The binder covers a surface made of two loops and a short stretch of helix, where nonpolar side chains and exposed backbone lie among charged residues. This surface belongs to the target, the anaerobic ribonucleoside-triphosphate reductase activating protein from Halorhabdus, of which the sequence may be one domain.

Target sequence: MEFGGLQRTTLSDFPGRVACAVFTAGCNLRCPYCHNPELIDGNVAPSNDSALPEDEFFAVLDDREAVIDGVVVTGGEPTLHADLPHFVSRITDRGLDVKLDTNGTRPAVLRETLDTGGVEYVAMDLKTTPDRYGELGADAGEAVERSVELIRATGIDHEFRTTFDPGVVSAADFETLGELVGDSRLVVQSVDTATVLCPDRVRETPVDPLAAIGDAVGECPSQIDHRE

Starting design, a 92-residue minibinder: PKTREEVVEFTKKKIFELAKELPKGKVNGVKVTQEELDDFMDDLSKEIKKALKKENDEEFNQYFIKQLNKLIDKYPPFRLSLEEIIAFIESN

In silico complex, binder last:
Amino acid sequence: MEFGGLQRTTLSDFPGRVACAVFTAGCNLRCPYCHNPELIDGNVAPSNDSALPEDEFFAVLDDREAVIDGVVVTGGEPTLHADLPHFVSRITDRGLDVKLDTNGTRPAVLRETLDTGGVEYVAMDLKTTPDRYGELGADAGEAVERSVELIRATGIDHEFRTTFDPGVVSAADFETLGELVGDSRLVVQSVDTATVLCPDRVRETPVDPLAAIGDAVGECPSQIDHRE
Amino acid sequence: PKTREEVVEFTKKKIFELAKELPKGKVNGVKVTQEELDDFMDDLSKEIKKALKKENDEEFNQYFIKQLNKLIDKYPPFRLSLEEIIAFIESN
């Protein structure tokens, strides 16, 4: 595994845990609101950082063993790494819980990773409706649908997340997204416009996102909630 | 007397409670940098690991209280959480 970043302590990204967040290198989507553009462009070597070696990451975990109980595996897109299932097993062999963040574009690697039994929580991004994924740089709509079905079937605690950038997803699209996730929780996130991949394309989230959704679709589905 | 296991568990609980009460980047209502949080957690982990090497729970508790007081001086935003841990240890 190659890592583009490490947050040694997070108190918020893994609910119920004091955790370390590790950011995998590489992403196959180009969301305008992405805050980690260096992780996306695997074609451009980082100017100041080499990839963090996997053994150095585990040295950090071992130094922190007395005060952490979990790891958030995020990034870029962790499922781009075929050794992700093994990496998760190395974490859980240390008695640490794993939360996996994923964009769901690689359902085969996702399945293998969840099949380890080592993932305690999954947060999967639903960036837009499946038919609009080409706008994000990859024709991933069918893969994303497969990943939604996979996660919903596993019995693993999970949530789906959608950043409400009106240029990427409309208020009306949340009807389709709500149907796709079924009774699973869908968290609407507001766009943070500071330091993004495409500042000229990013559009601000409505002040009351759930009201905007309700206005567009009649009644905001009850599984949709706003956080942050 | 508290066992070392009880103290470590209580310490983790108090650190986690900071996450429940605070938006990103704050501890006990005070803005802290990610670097300050990381430095605090590094020092706390180091002192727990040193304390766990003590021969018994009473030596663990005495050593750990001493180190928690030093951490209060070094990391003022964490003072209230550390004082609660000390009170827990002393409350037997």

Nothing here is measured; every structure and outcome is a computed prediction.

From the binder's first helix, Ile15, Phe16 and Ala19 rest against the target's Val18, Gly16 and Leu11, respectively. Along its second helix, Gln34, Leu37 and Met41 gather around the target's Thr9, while Asp38 and Asp42 form salt bridges to target arginines. Leu44, Ser45, Ile48 and Lys49 follow the target from Asp62 to Val67.

Each variant makes its swaps in the template, the best design so far. Residues are the binder's unless identified as the target's.

## Variant 1

Swapping Phe16 to His, Asp38 to Leu and Lys49 to Arg is predicted to be very harmful to binding. The variant cannot be placed reliably, so its contacts are unknown. In the template, Asp38 hydrogen-bonds to the target's Thr9 and forms a salt bridge with its Arg64. A leucine side chain can do neither, which may contribute.

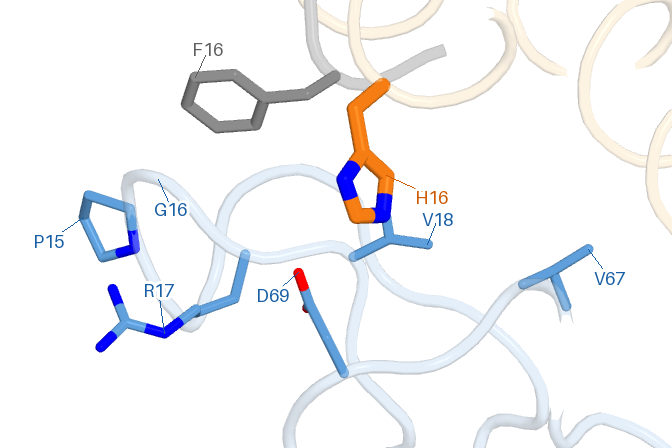
Phe16 to His near the target's Gly16 and Val18, with the old side chain gray, the new one orange and target residues blue. Dashes in these pictures mark polar contacts in a single prediction; the text follows the consensus of the predictions, so the two can differ.

## Variant 2

When Val8 to Met, Phe16 to Asp and Leu37 to Ile are applied, binding should weaken sharply. No dependable complex emerges. Val8 has no steady target contact, so suspicion falls more on replacing the ring against the target's Gly16 with a charge, or reshaping the side chain against its Thr9 and Leu11.

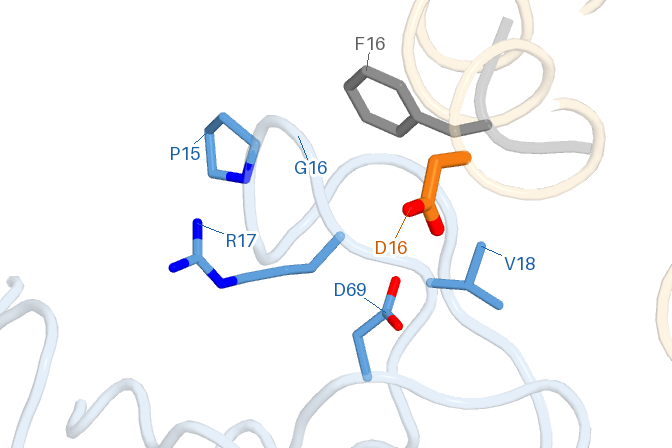
Phe16 to Asp beside the target's Gly16, Arg17 and Val18.

## Variant 3

The binder with Phe16 to Ser, Ala19 to Glu and Lys49 to Glu should bind less avidly than the template. Glu19 stays against the target's Leu11 and adds a hydrogen bond to its Gly16 backbone, but little Ser16 only grazes that loop. Glu49 loses lysine's hydrogen bond to the target's Asp62 backbone and brings negative charge to an acidic patch. These losses plausibly outweigh the gain.

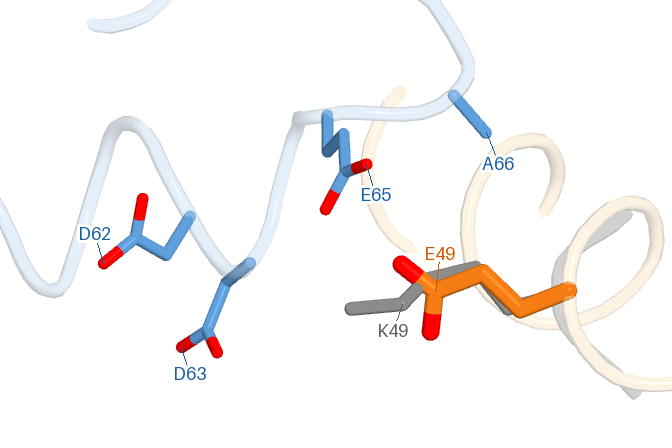
Lys49 to Glu beside the target's Asp62, Asp63 and Glu65.

## Variant 4

Introduce Phe16 to Ile, Ala19 to Tyr and Asp38 to Tyr, and what you get is a steep decline in predicted binding. With no trustworthy placement, the cause is uncertain. Tyr38 lacks the charge that pairs with the target's Arg64, and Tyr19 may be too large for the space beside its Leu11.

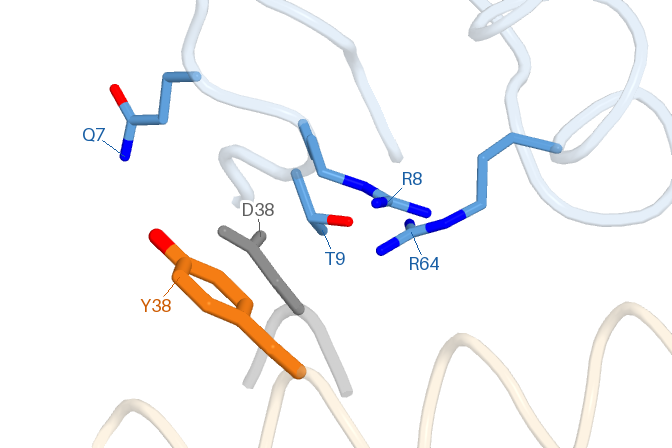
Asp38 to Tyr among the target's Arg8, Thr9 and Arg64.

## Variant 5

If the binder is given Ala19 to Asp and Met41 to Leu, it will likely bind much as before. Asp19 still meets the target's Leu11, while Leu41 keeps methionine's contact with the target's Thr9 but loses its Val67. Gains elsewhere may compensate: Ile15 reaches that valine, Phe16 meets the target's Arg17, and Lys49 forms a salt bridge with its Glu65. Neither swap is kept.

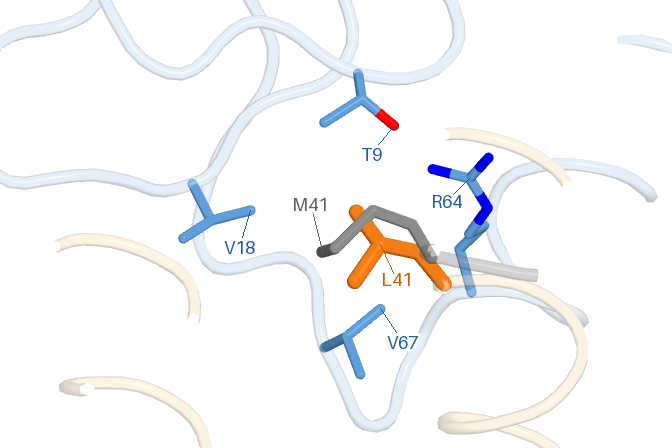
Met41 to Leu near the target's Thr9 and Val67.

## Variant 6

Swapping Asp38 to Ser and Ser45 to Glu probably impairs binding severely. The new contacts cannot be read with confidence. Serine cannot replace the salt bridge to the target's Arg64, and glutamate seems ill suited to position 45, being longer than serine and unable to donate a hydrogen bond to the target's Asp63 backbone.

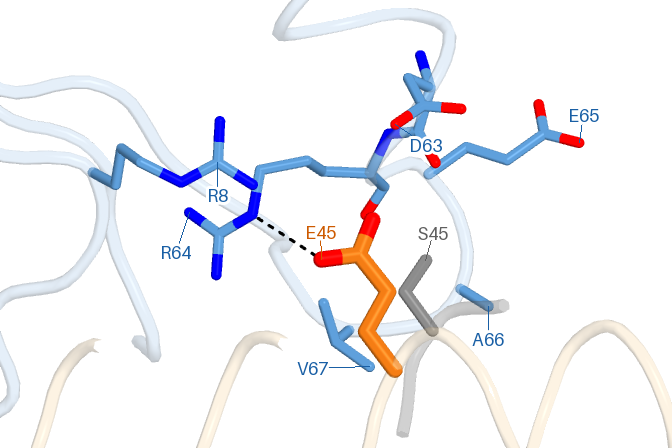
Ser45 to Glu beside the target's Asp63, Arg64 and Val67.

## Variant 7

For binding, Ile15 to Tyr with Leu37 to Met is computed to be very harmful. The binder finds no convincing position. Ile15 lies against the target's Val18, where a large ring may not fit, though disturbing Leu37's contact with the target's Thr9 and Leu11 could also matter.

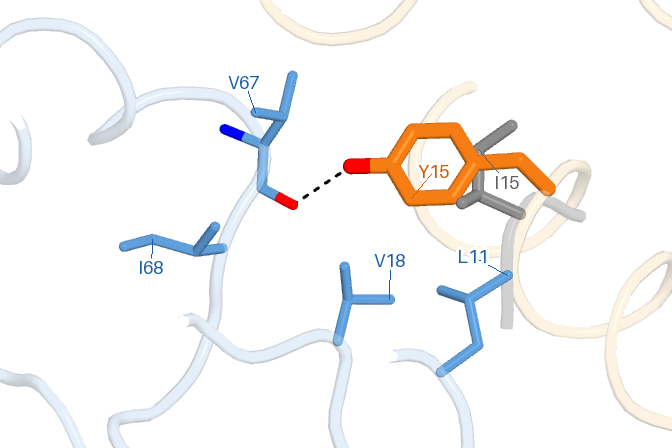
Ile15 to Tyr near the target's Val18 and Val67.

## Variant 8

When Phe16 to Tyr and Pro23 to Lys are applied, binding should strengthen. Phenylalanine rests only against the target's Gly16, whereas tyrosine also lies along its Arg17 and Val18 and hydrogen-bonds to that glycine's backbone. A hydroxyl-bearing ring suits a loop whose backbone groups are free to take partners. Lys23 reaches the target's Ser12, where proline makes no steady contact. Either swap could be responsible, and both enter the template.

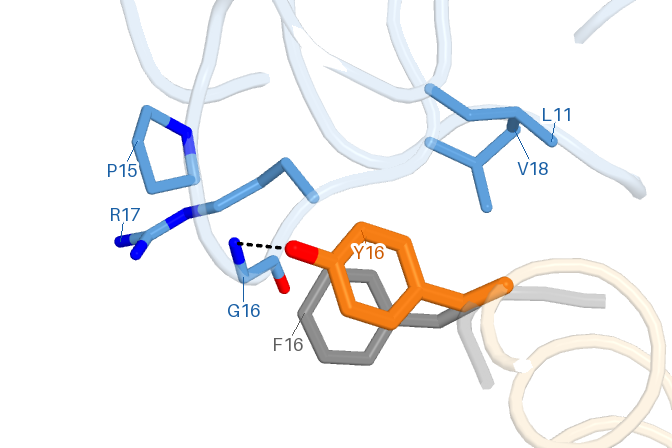
Phe16 to Tyr beside the target's Gly16, Arg17 and Val18.

## Variant 9

The binder with Ala19 to Leu, Met41 to Leu and Phe64 to Leu should bind more avidly than the template. Ala19 touches only the target's Leu11, but leucine spans its Thr9, Leu11 and Val18, plausibly filling a largely nonpolar hollow. Leu41 again gives up the target's Val67, which Ile15 picks up. Position 64, in the third helix, has no steady target contact before or after.

There are costs: Tyr16 leaves the target's Val18, and Asp38 loses its hydrogen bond to the target's Thr9 backbone. Leu19 offers the most visible explanation, but it is not tested alone. All three swaps carry forward.

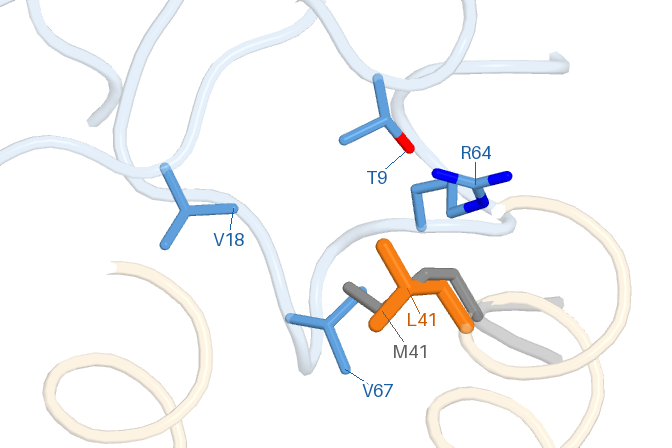
Met41 to Leu among the target's Thr9, Val18, Arg64 and Val67.

## Variant 10

Introduce Tyr16 to Gln and Leu41 to Gly, and you can expect a large decline in binding. No reliable arrangement is found. Glutamine removes the ring lying along the target's Pro15, Gly16 and Arg17. Glycine leaves no side chain against its Thr9 and may also loosen the binder's second helix.

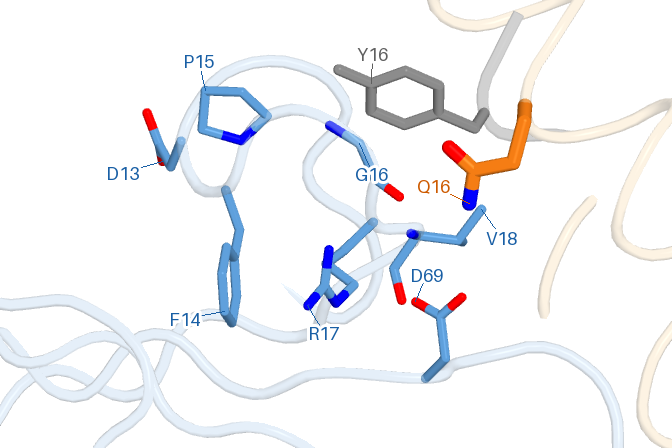
Tyr16 to Gln beside the target's Pro15, Gly16 and Arg17.

## Variant 11

Given Tyr16 to Gly, Leu22 to Arg and Ser45 to Phe, the binder will likely bind far worse. Its placement is uncertain, but each swap has a plausible cost. Gly16 loses the ring and its hydrogen bond, Arg22 puts charge beside the target's nonpolar Leu11, and Phe45 adds bulk where serine closely approaches the target's Asp63 backbone.

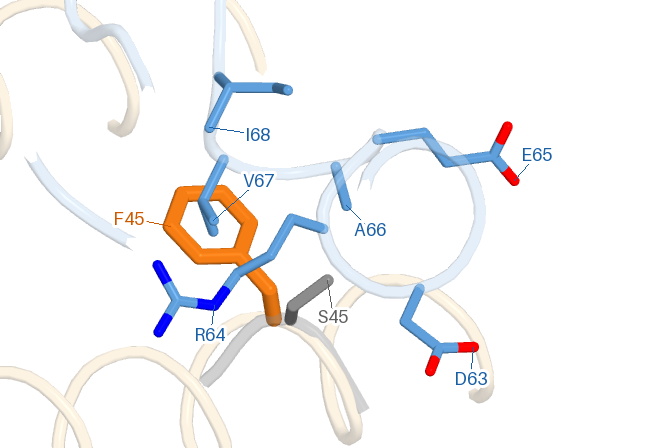
Ser45 to Phe near the target's Asp63 and Val67, with the variant laid onto the earlier design's pose.

## Variant 12

Swapping Leu19 to Tyr and Asp42 to Trp probably impairs binding greatly. There is no credible complex to inspect. In the template, Asp42 forms salt bridges with the target's Arg8 and Arg64, which neutral tryptophan cannot do. Tyrosine may also overfill leucine's place among the target's Thr9, Leu11 and Val18.

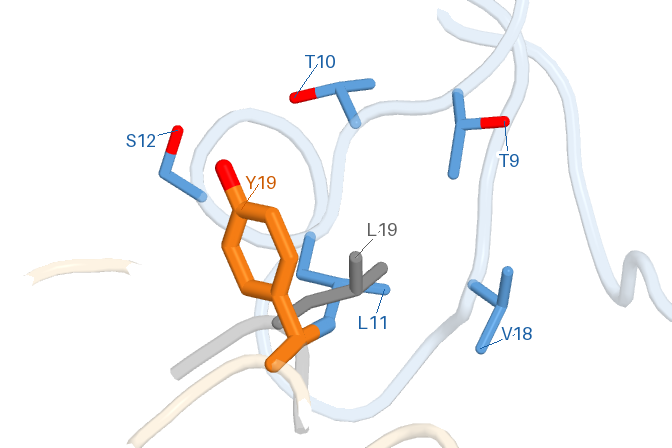
Leu19 to Tyr near the target's Thr9, Leu11 and Val18.

## Variant 13

Asp38 to Glu with Lys49 to Met is predicted to harm binding. Glu38 preserves the bonds to the target's Thr9 and Arg64, but Gln34 and Leu37 lose their hold on that threonine, perhaps because the longer acid shifts the helix. Met49 gives up both the hydrogen bond to the target's Asp62 backbone and the salt bridge with its Glu65. New contacts from the first helix to the target's Leu11 and Ala66 apparently do not compensate.

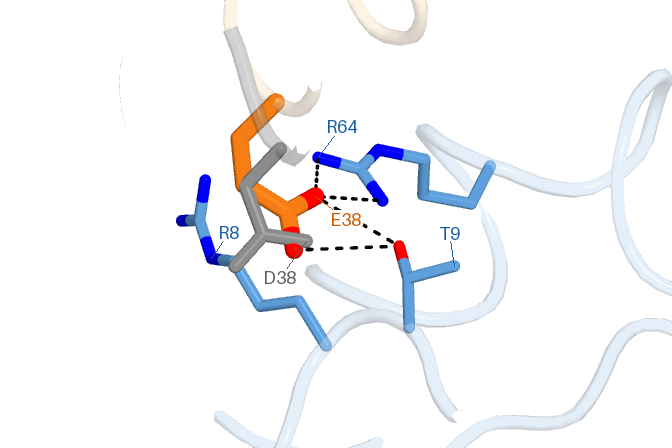
Asp38 to Glu among the target's Arg8, Thr9 and Arg64.

## Variant 14

When Ile15 to Val and Tyr16 to Phe are applied, binding should weaken. Val15 still touches the target's Val18 but falls short of its Val67. Phe16 stays against the loop, yet without a hydroxyl it loses the hydrogen bond to the target's Gly16 backbone. Either small deletion could account for the result.

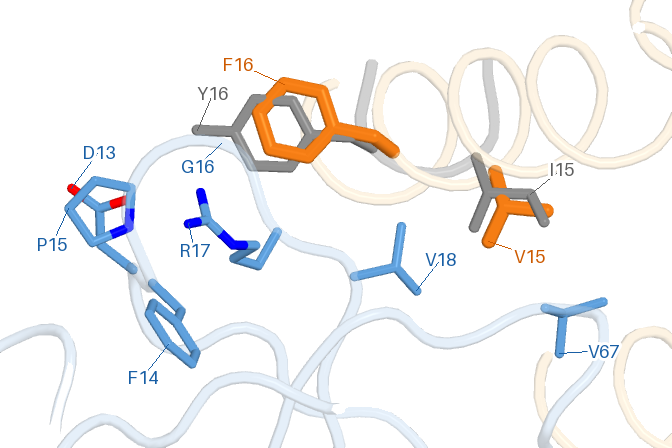
Tyr16 to Phe and Ile15 to Val near the target's Gly16, Val18 and Val67.

## Variant 15

The binder with Lys20 to Gln and Gln34 to Met should bind more avidly than the template. Met34 trades glutamine's hydrogen bond to the target's Thr9 backbone for close contact with its Thr9 and Leu11. Covering that leucine may be worth more than a polar bond that competes with water. Gln20 only brushes the same leucine, where lysine has no steady contact. Elsewhere, Lys23 reaches it too, and Ser45 gains a hydrogen bond to the target's Ala66 backbone. Both swaps join the template.

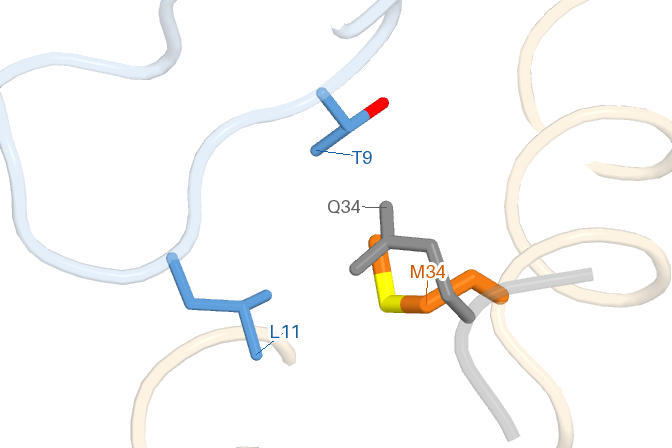
Gln34 to Met beside the target's Thr9 and Leu11.

## Variant 16

Introduce Leu19 to Thr and Asp38 to Tyr, and modelled binding falls steeply. Thr19 retains the target's Leu11 but loses its Thr9 and Val18. Tyr38 leans on the target's Arg8 and Thr9 and bonds to the latter's backbone, but both the salt bridge and the hydrogen bond to its Arg64 disappear. Met34 and Leu37 also leave that threonine, suggesting a wider loosening that Lys12's new contact with the target's Asp69 cannot offset.

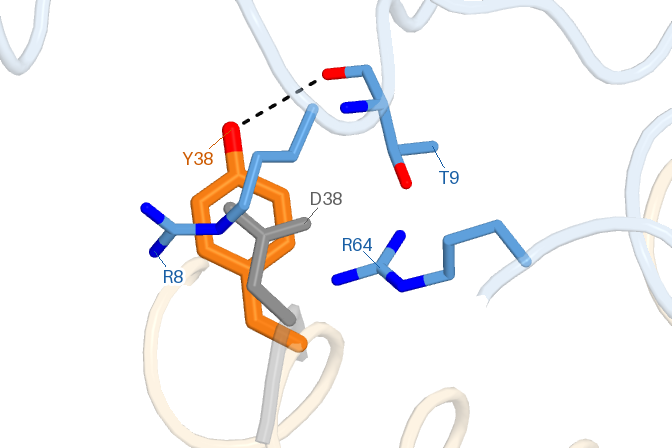
Asp38 to Tyr beside the target's Arg8, Thr9 and Arg64.

## Variant 17

If the binder is given Lys12 to Ala, Leu22 to Arg and Ile48 to Asn, it will likely bind much worse. Its position is unresolved, so the old contacts are the only guide. In the template, Lys12 lies against the target's Val67, hydrogen-bonds to its Ile68 backbone and pairs with its Asp69, all probably beyond alanine's reach. The other swaps put polar groups where nonpolar ones cover the target's Leu11 and Ala66.

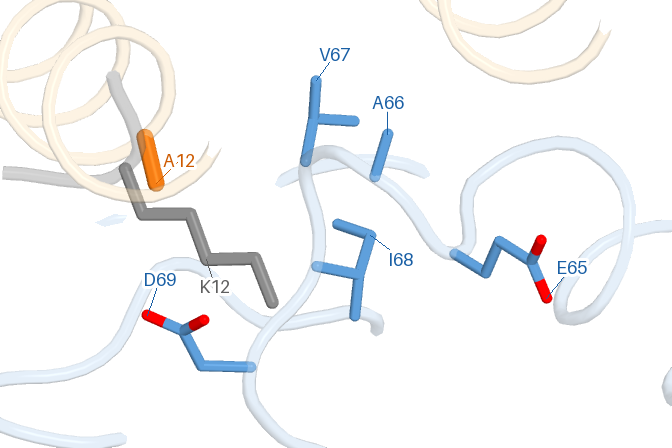
Lys12 to Ala near the target's Val67, Ile68 and Asp69.

## Variant 18

Swapping Met34 to Ser and Ser45 to Ile probably impairs binding severely. No dependable placement results. Ser34 is presumably too short to cover the target's Thr9 and Leu11, while Ile45 replaces a hydroxyl with branched bulk where serine bonds to the backbone of the target's Asp63 and Ala66.

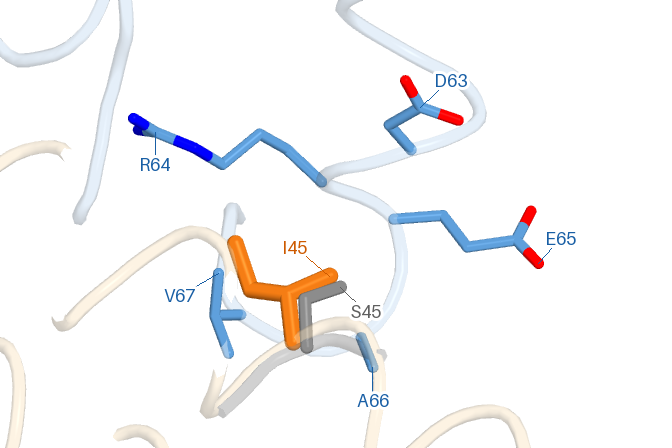
Ser45 to Ile near the target's Asp63 and Ala66, with the variant laid onto the earlier design's pose.

## What the target wants

The best design is variant 15, predicted to bind far better than the start, with a confidently modelled interface. It carries Phe16 to Tyr, Ala19 to Leu, Lys20 to Gln, Pro23 to Lys, Gln34 to Met, Met41 to Leu and Phe64 to Leu.

Final sequence: PKTREEVVEFTKKKIYELLQELKKGKVNGVKVTMEELDDFLDDLSKEIKKALKKENDEEFNQYLIKQLNKLIDKYPPFRLSLEEIIAFIESN

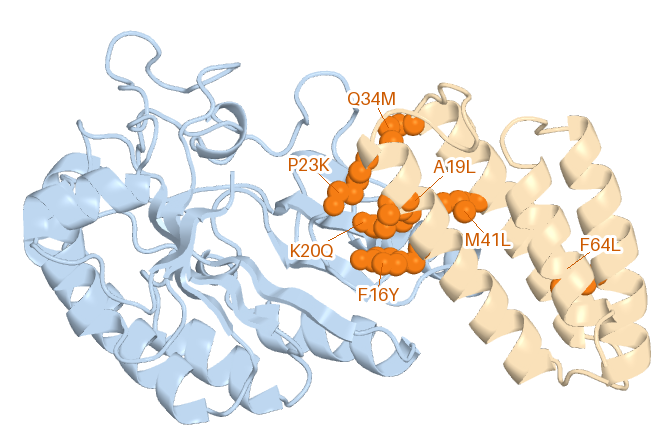
The whole final complex, with the target pale blue, the binder pale orange and side chains that differ from the start as orange spheres.

Because swaps always come in groups, preferences at single positions remain inferences. The predictions favor medium-sized nonpolar side chains over the target's Thr9, Leu11, Val18, Ala66 and Val67, supplied by Ile15, Leu19, Leu22, Met34, Leu37, Leu41, Leu44 and Ile48. Where target backbone is exposed, they favor hydroxyls: tyrosine at binder position 16 and a small serine at 45.

They also favor matched charges, with Asp38 and Asp42 facing the target's Arg8 and Arg64, Lys49 facing its Glu65, and Lys12 facing its Asp69. They argue against removing those charges, losing the ring at 16, placing arginine at 22, or crowding positions 15, 19 and 45 with aromatic side chains.